# Antibody substitutions against a YdaS family protein

The target is a YdaS family helix-turn-helix protein from Laribacter hongkongensis.

Target sequence: MTLAEYFKKHRGRRVPMAKAMGIDPVYLSQMSCGSKPVPVHRALQIADLTQGEVSVSELRSDLSWLEVKVDFAQAAGHTPRRSLPVAD

Starting Fv, with heavy (H:) and light (L:) chains each numbered sequentially: VH: EVQLVESGGGLVQPGGSLRLSCAASEITISDSNMRWVRQAPGKGLEWVSDIYDGGDTAYADSVKGRFSISRDNSKNTMYLQMSDLRAEDTAVYYCAREGGLRNRENVVWGQGTTVTVSS VL: DIQMTQSPASLSASVGDRVTISCQASQDVYDSLNWYQHKPGRAPKLLIFDASKLATGVPSRFSGSGSGTHFTLTISSLQPEDIATYYCLQQYGSKDTFGGGTKVEIK

Folding the sequences together gives this model.
Amino acid sequence: MTLAEYFKKHRGRRVPMAKAMGIDPVYLSQMSCGSKPVPVHRALQIADLTQGEVSVSELRSDLSWLEVKVDFAQAAGHTPRRSLPVAD
Amino acid sequence: EVQLVESGGGLVQPGGSLRLSCAASEITISDSNMRWVRQAPGKGLEWVSDIYDGGDTAYADSVKGRFSISRDNSKNTMYLQMSDLRAEDTAVYYCAREGGLRNRENVVWGQGTTVTVSS
Amino acid sequence: DIQMTQSPASLSASVGDRVTISCQASQDVYDSLNWYQHKPGRAPKLLIFDASKLATGVPSRFSGSGSGTHFTLTISSLQPEDIATYYCLQQYGSKDTFGGGTKVEIK
């Protein structure tokens, strides 16, 4: 789901998420509405904090192949690295 | 065609007030990310203020507390209320509609309106 | 606040030349950087967004590169219509900051 849809589904999570990420809640809102791009490290934080409900590919379409690799590893019961894979 | 038209610029004395308008056609601004950008004579571009889908706002430090961005959905118009104007606020003021989540590169600009702050 | 420093402030080049403009951020802005073209009497135009993505309708001679604190805009073969001032804009965090601009002229 989009980050905006996530916040509609889960009322009251915006401010706690911004605090956990160490960012201004306004910046989180800007990324949620598309006014600001989502840097790759922020996309990974959001995907982790939403337990995958907001995927990395939802936040960064240019990373969709990387997210698919991570999702497959998690579905197979492996413990994936949170960092990007080395040299694909 | 999508079009933005700024108005309300003019000559004002230091300490005065002005309200700029940005009228939109062929889009609904209530669902849009909108901004003001200015350019002082002989200077570069400067971001001034944003209003986002959902109503949150942001301001440059140089204008915070003096300028207020808003929109009137019934008139499909964005405003910049400027108060306590100073000589350094002299500029051409542009409004823009930024792209949303799925089309961030889709930006529309107005032609600009000139504000002159002079004693 | 994040400071953006552009260099050079101006340059002059011949038609067909490769032109490179630099932008330096005072802190890591990752890939949250755009490039704008601004011609006198016209509205600014988005060229490059998110460091390296070419905006729709922008000629392929324009390209952006870099991440973190150092970014470049390249014009592979300068054309007469490319006379303008070019600005970078950082969009990391809640506030935006333009660079000071680079004026490009034809010799």
């Amino acid at each position: 789901m989009t980050l905006a849809e996530y916040f509609k589904k889960h009322r009251g999570r915006r401010v706690p998420m911004a605090k956990a990420m160490g960012i201004d809640p306004v910046y989180l809102s800007q990324m949620s509405c598309g006014s600001k791009p989502v840097p790759v490290h922020r996309a990974l934080q959001i995907a982790d904090l939403t337990q995958g409900e907001v995927s990395v590919s939802e936040l960064r379409s240019d990373l969709s192949w990387l997210e698919v690799k991570v999702d497959f590893a998690q579905a197979a019961g492996h413990t994936p690295r949170r960092s990007l894979p080395v040299a694909d | 065609e999508v079009q933005l038209v700024e108005s309300g610029g003019g000559l004002v004395q230091p300490g005065g007030s002005l309200r700029l308008s940005c009228a939109a056609s062929e889009i609904t601004i209530s669902d849009s990310n909108m901004r003001w950008v200015r350019q002082a004579p002989g200077k570069g571009l400067e971001w001034v203020s944003d209003i986002y889908d959902g109503g949150d706002t942001a301001y440059a430090d140089s204008v915070k507390g003096r300028f207020s961005i808003s929109r009137d959905n019934s008139k499909n118009t964005m405003y910049l209320q400027m108060s306590d104007l100073r000589a350094e606020d002299t500029a051409v003021y542009y409004c823009a509609r930024e792209g949303g989540l799925r089309n961030r590169e889709n930006v529309v600009w107005g032609q600009g309106t000139t504000v002159t702050v002079s004693s | 606040d994040i400071q953006m420093t552009q260099s050079p402030a101006s340059l002059s080049a011949s038609v067909g030349d490769r032109v490179t403009i630099s932008c330096q951020a005072s802190q890591d802005v990752y890939d949250s950087l755009n490039w704008y073209q601004h011609k006198p009497g016209r509205a600014p135009k988005l060229l490059i967004f998110d460091a390296s993505k070419l905006a729709t309708g922008v000629p392929s001679r324009f390209s952006g590169s870099g991440s973190g604190t150092h970014f470049t805009l390249t014009i592979s073969s300068l054309q007469p219509e490319d006379i303008a001032t070019y600005y970078c804009l950082q969009q990391y965090g809640s506030k935006d900051t333009f660079g000071g601009g680079t004026k490009v002229e034809i010799k």

All structures and binding effects here are computed, not measured.

## Variant 1

What does L:Tyr92→Trp do to the starting design, our first baseline?

Prediction: Modelled affinity decreases sharply. In CDR-L3, the tyrosine lies against target Tyr27, Pro39 and His41 and hydrogen-bonds to His41 and Arg42. Tryptophan is bulkier and lacks the hydroxyl, which may explain why it cannot be placed reliably.

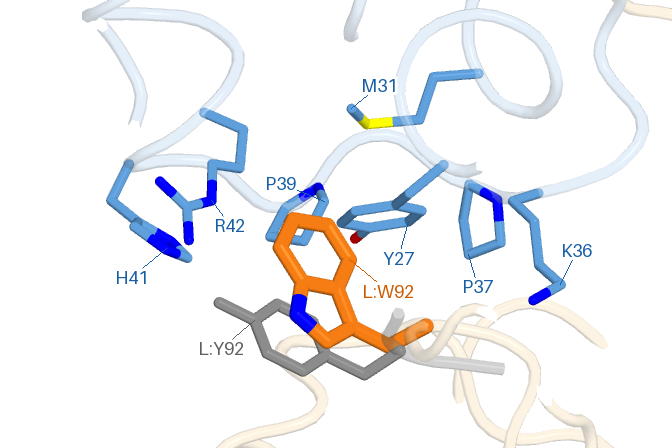
L:Tyr92→Trp overlaid on the baseline pose near target Tyr27, Pro39, His41 and Arg42, with the old side chain gray, the new orange and the target blue. The close-ups each come from a single predicted structure, whose polar contacts are dashed; the description keeps to bonds found in a majority of the models.

## Variant 2

How does H:Arg104→Tyr fare in CDR-H3?

Prediction: The modelled interaction gets much weaker. Arginine hydrogen-bonds to the target's Gly34 backbone and rests along Gly34, Lys36 and Pro37. The variant has no dependable pose; a rigid ring may follow this loop poorly.

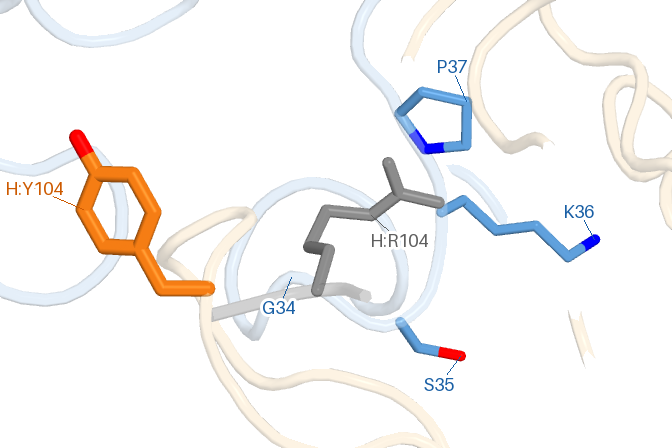
H:Arg104→Tyr overlaid on the baseline pose beside target Gly34 to Pro37.

## Variant 3

What happens with L:Tyr92→Gly?

Prediction: This is predicted to diminish binding greatly, and the binding geometry becomes uncertain. Glycine offers nothing to replace the ring's packing or the side chain's hydrogen bonds.

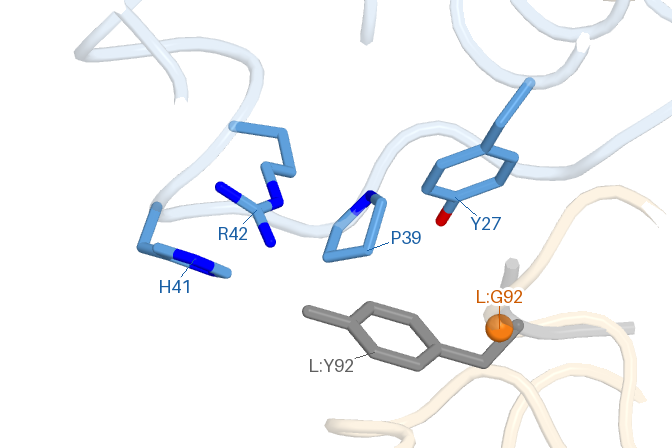
L:Tyr92→Gly with target Tyr27, Pro39, His41 and Arg42.

## Variant 4

What is the effect of L:Asp96→Glu in CDR-L3?

Prediction: Predicted affinity decreases. Both acids form a salt bridge with target Lys36, and glutamate also packs against it. The contacts do not explain the loss, though the extra length may fit less comfortably.

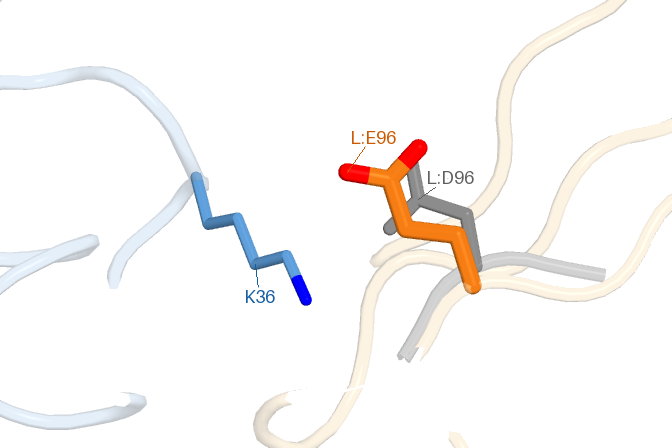
L:Asp96→Glu beside target Lys36.

## Variant 5

How do H:Tyr52→Ser and H:Asp56→Ser act together in CDR-H2?

Prediction: The modelled interaction gets stronger, and this pair enters the baseline. Tyrosine covered target Gln30, Cys33 and Ser35 and hydrogen-bonded to Gln30, while aspartate bonded to Ser29. The serines only graze the target, but H:Asp50 now bonds to Gln30 and H:Asp53 meets Cys33. Meanwhile, H:Arg104 loses its Gly34 hydrogen bond and L:Asp50 leaves Pro37. Smaller residues may let the loop settle differently, though neither substitution can be credited alone.

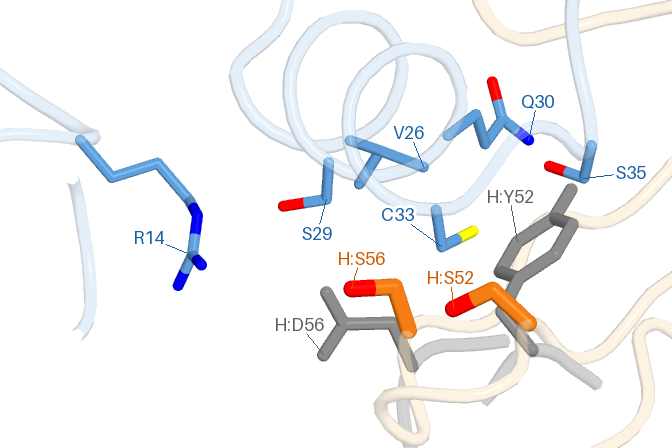
H:Tyr52→Ser and H:Asp56→Ser near target Ser29, Gln30, Cys33 and Ser35.

## Variant 6

What follows from L:Ser94→Glu in CDR-L3?

Prediction: Predicted affinity decreases steeply. Serine hydrogen-bonds to target Asp24, whereas glutamate puts a negative charge beside that acid. Repulsion probably outweighs the new heavy-chain contacts with target Cys33, Ser35 and Glu58.

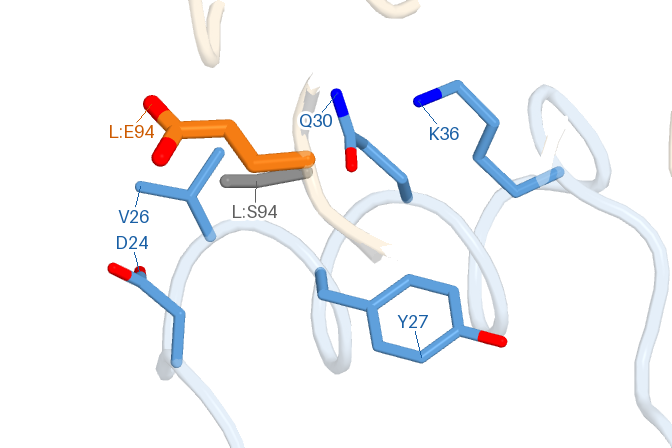
L:Ser94→Glu near target Asp24, Val26 and Tyr27.

## Variant 7

What about H:Arg102→His with L:Asp96→Trp?

Prediction: The pair is predicted to diminish binding severely. The baseline residues form salt bridges with target Glu58 and Lys36, respectively. Mostly neutral histidine and uncharged tryptophan are poor stand-ins, but no trustworthy complex emerges, and their effects cannot be separated.

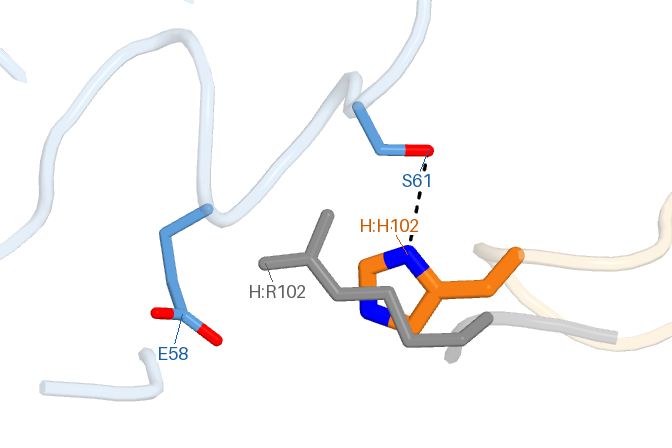
H:Arg102→His near target Glu58 and Ser61.

## Variant 8

How does L:Tyr92→Arg compare with the baseline?

Prediction: The modelled interaction gets weaker. Arginine merely brushes target Tyr27, giving up tyrosine's contacts with Pro39, His41 and Arg42. H:Asp50 gains a salt bridge to target Lys36, apparently too little compensation. With tryptophan and glycine, this suggests that the site needs tyrosine's shape and hydroxyl together.

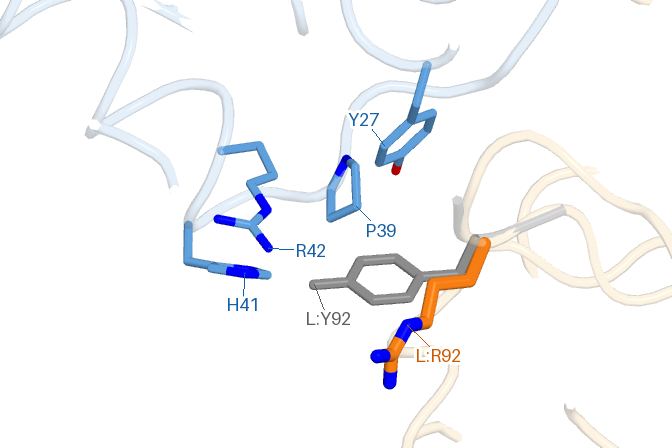
L:Tyr92→Arg with target Tyr27, Pro39, His41 and Arg42.

## Variant 9

What results from combining H:Arg104→Tyr and L:Asp96→Gln?

Prediction: Modelled affinity decreases heavily, with no clear pose. The arginine that rested on target Gly34 and Pro37 is gone, as is the charge that paired with Lys36. The tyrosine alone was costly in variant 2, so glutamine's share is unknown.

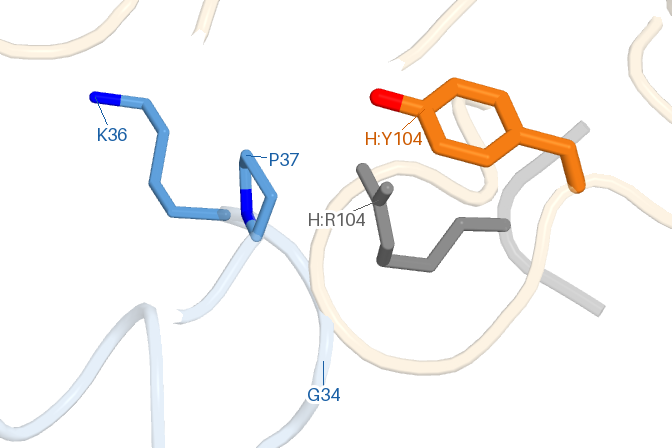
H:Arg104→Tyr overlaid on the baseline pose near target Gly34, Lys36 and Pro37.

## Variant 10

What does L:Gln91→Asn do in CDR-L3?

Prediction: It is predicted to boost binding and is carried forward. Both amides pack against target Lys36, while two hydrogen bonds disappear: H:Asn33 to the Cys33 backbone, and the L:Ser94 backbone to Gln30. The shorter amide may fit better, but the contacts leave the gain unexplained.

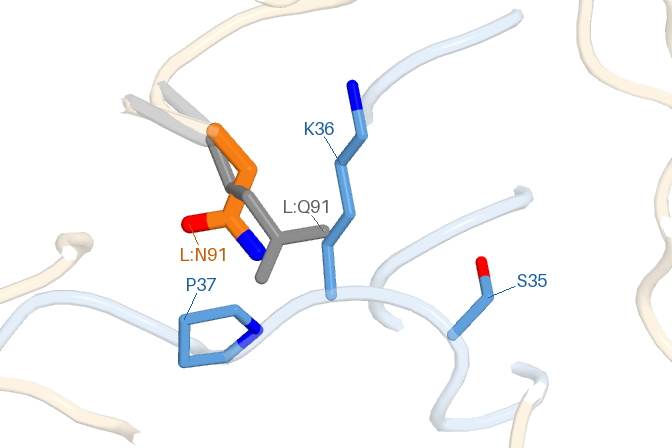
L:Gln91→Asn beside target Ser35, Lys36 and Pro37.

## Variant 11

How does L:Tyr30→Glu fare in CDR-L1?

Prediction: Predicted affinity decreases. Tyrosine lies on target Pro39 and His41. Glutamate keeps Pro39 and bonds to the Val40 backbone, but leaves His41, and L:Tyr92 loses its bond to Arg42. This patch seems to prefer a broad ring.

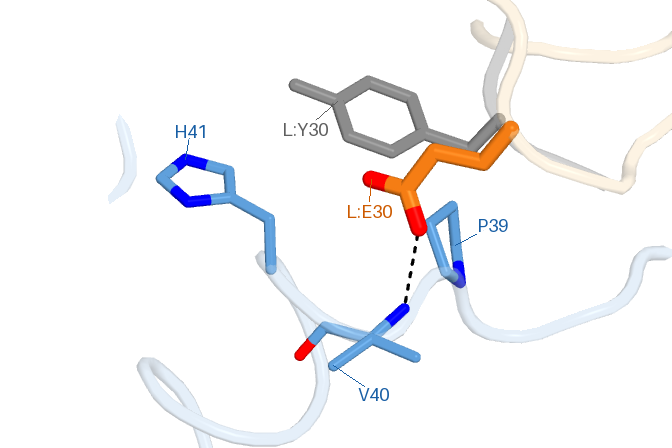
L:Tyr30→Glu near target Pro39, Val40 and His41.

## Variant 12

What happens with L:Ser94→Met?

Prediction: The modelled interaction gets weaker. Methionine still touches target Asp24 and Val26 but loses serine's hydrogen bond to Asp24, even as H:Asn33 regains its bond to Cys33. Alongside the larger penalty for glutamate, this points to a site suited to a small, neutral, polar residue.

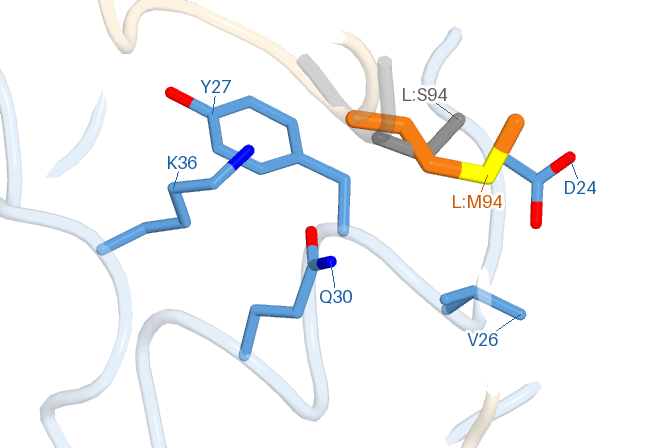
L:Ser94→Met near target Asp24, Val26 and Tyr27.

## Variant 13

What is the effect of H:Asp50→Glu in CDR-H2?

Prediction: This is predicted to diminish binding. In the current baseline, aspartate only skims target Gln30 and Lys36, while glutamate reaches Gln30 with a hydrogen bond. The contacts offer no reason for the loss: an added bond does not guarantee a gain.

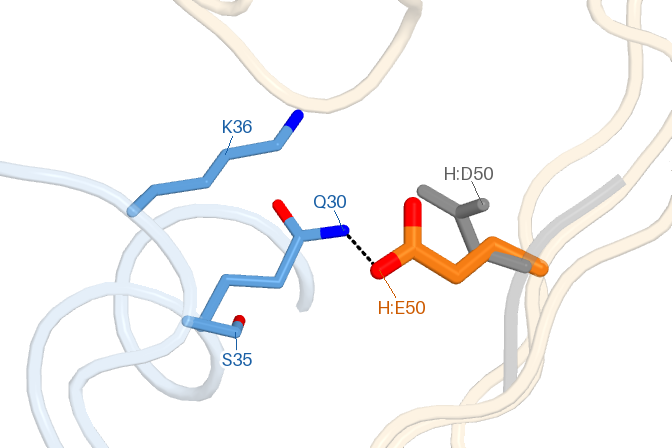
H:Asp50→Glu near target Gln30, Ser35 and Lys36, with the baseline overlaid on the new pose.

## Variant 14

How do H:Ser56→Lys and L:Asp50→Ser act together?

Prediction: The modelled interaction gets far weaker, and the arrangement of the complex is doubtful. In this baseline, H:Ser56 hydrogen-bonds to target Ser29, and L:Asp50 in CDR-L2 touches Pro37. Lysine may crowd the first site or serine underfill the second; either could be responsible.

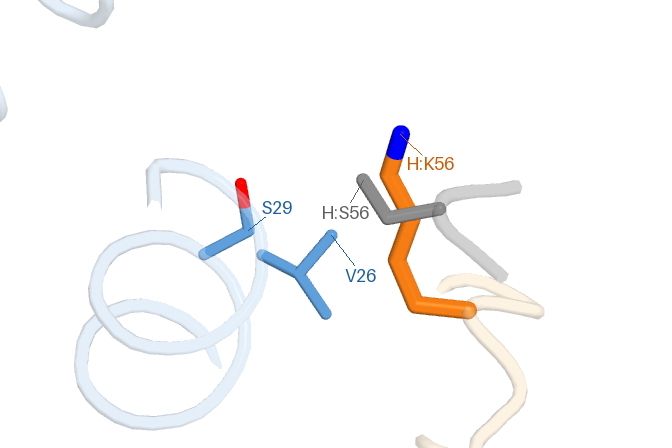
H:Ser56→Lys near target Val26 and Ser29.

## Variant 15

What follows from L:Gly93→Thr in CDR-L3?

Prediction: Predicted affinity decreases greatly. The backbone hydrogen bond to target Lys36 survives and L:Tyr92 gains one to Tyr27, but L:Ser94 stops packing on Asp24. These shifts hardly explain so large a loss; a branched residue may strain a loop shape that glycine allows.

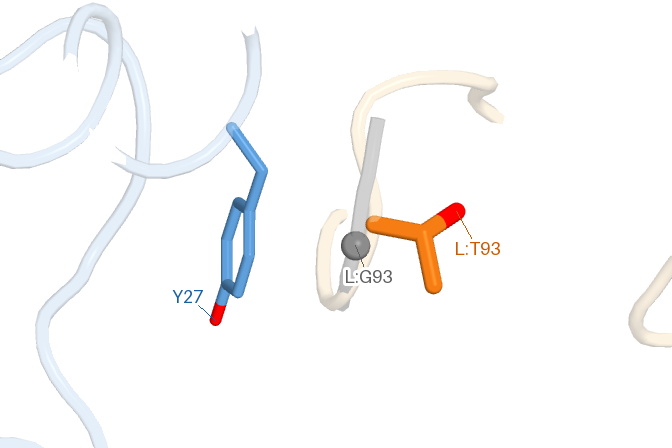
L:Gly93→Thr near target Tyr27.

## Variant 16

What about H:Arg104→Lys with L:Ser32→Gly?

Prediction: Together they are predicted to diminish binding sharply, leaving the pose unresolved. Arginine lay on target Gly34 and Pro37, and the CDR-L1 serine lightly touched Pro37 and Pro39. Lysine keeps the charge without arginine's flat tip, and glycine may loosen its loop, but neither is tested alone.

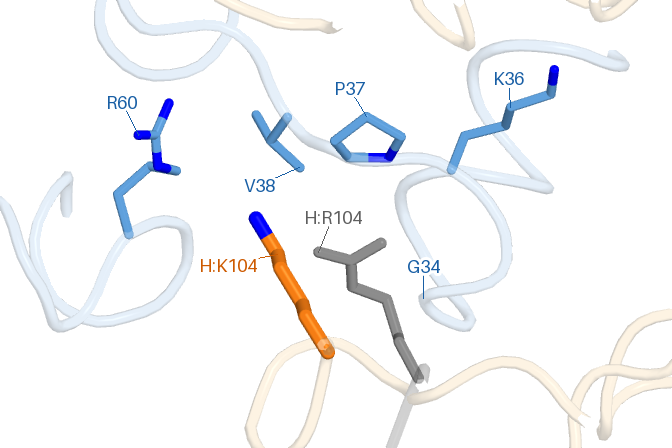
H:Arg104→Lys near target Gly34, Lys36 and Pro37.

## Variant 17

What does H:Asn33→Thr do in CDR-H1?

Prediction: Predicted affinity increases, and the substitution is kept. Asparagine simply rested on target Ser35, whereas threonine hydrogen-bonds to it. A well-placed hydroxyl plausibly outweighs the loss of H:Arg104 packing on Gly34 and of the bond from L:Ser94 to Asp24.

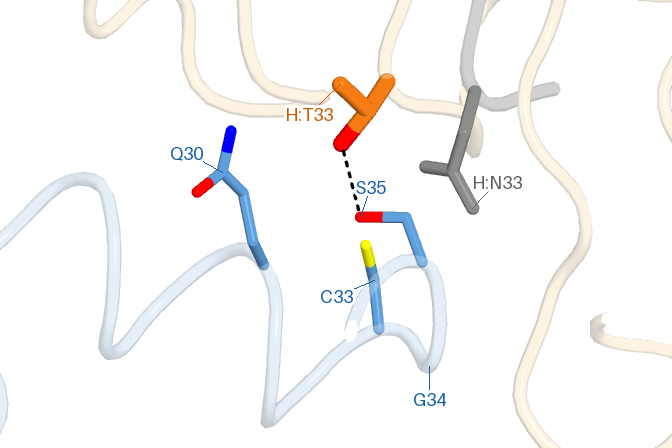
H:Asn33→Thr near target Cys33, Gly34 and Ser35.

## What the predictions favor

Variant 17 is the best design, carrying H:Asn33→Thr, H:Tyr52→Ser, H:Asp56→Ser and L:Gln91→Asn. Its interface is modelled with confidence, and its predicted binding is much stronger than the starting design's.

Final sequence: VH: EVQLVESGGGLVQPGGSLRLSCAASEITISDSTMRWVRQAPGKGLEWVSDISDGGSTAYADSVKGRFSISRDNSKNTMYLQMSDLRAEDTAVYYCAREGGLRNRENVVWGQGTTVTVSS VL: DIQMTQSPASLSASVGDRVTISCQASQDVYDSLNWYQHKPGRAPKLLIFDASKLATGVPSRFSGSGSGTHFTLTISSLQPEDIATYYCLQNYGSKDTFGGGTKVEIK

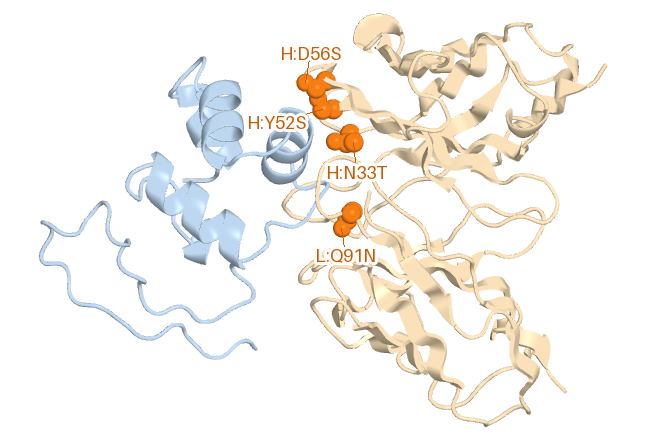
The final complex, with the target pale blue, the binder pale orange and side chains that differ from the start as orange spheres.

Around the target loop from Gly34 to Pro37, the predictions favor a close fit. Lys36 takes a short acid at L:96, a short amide at L:91 and a backbone bond from L:Gly93. Ser35 suits the hydroxyl of H:Thr33, while H:Arg104 lies along the loop and bonds to the Gly34 backbone.

Target Pro39, His41 and Arg42 favor tyrosines, with L:Tyr30 and L:Tyr92 supplying rings and the latter adding hydrogen bonds. Near target Asp24 to Gln30, small polar residues do best: serine at L:94, the serine pair at H:52 and H:56, and aspartate at H:50.

The predictions argue against a negative charge beside target Asp24, longer acids at L:96 or H:50, branching at L:93, tyrosine at H:104, and replacing either of those light-chain tyrosines.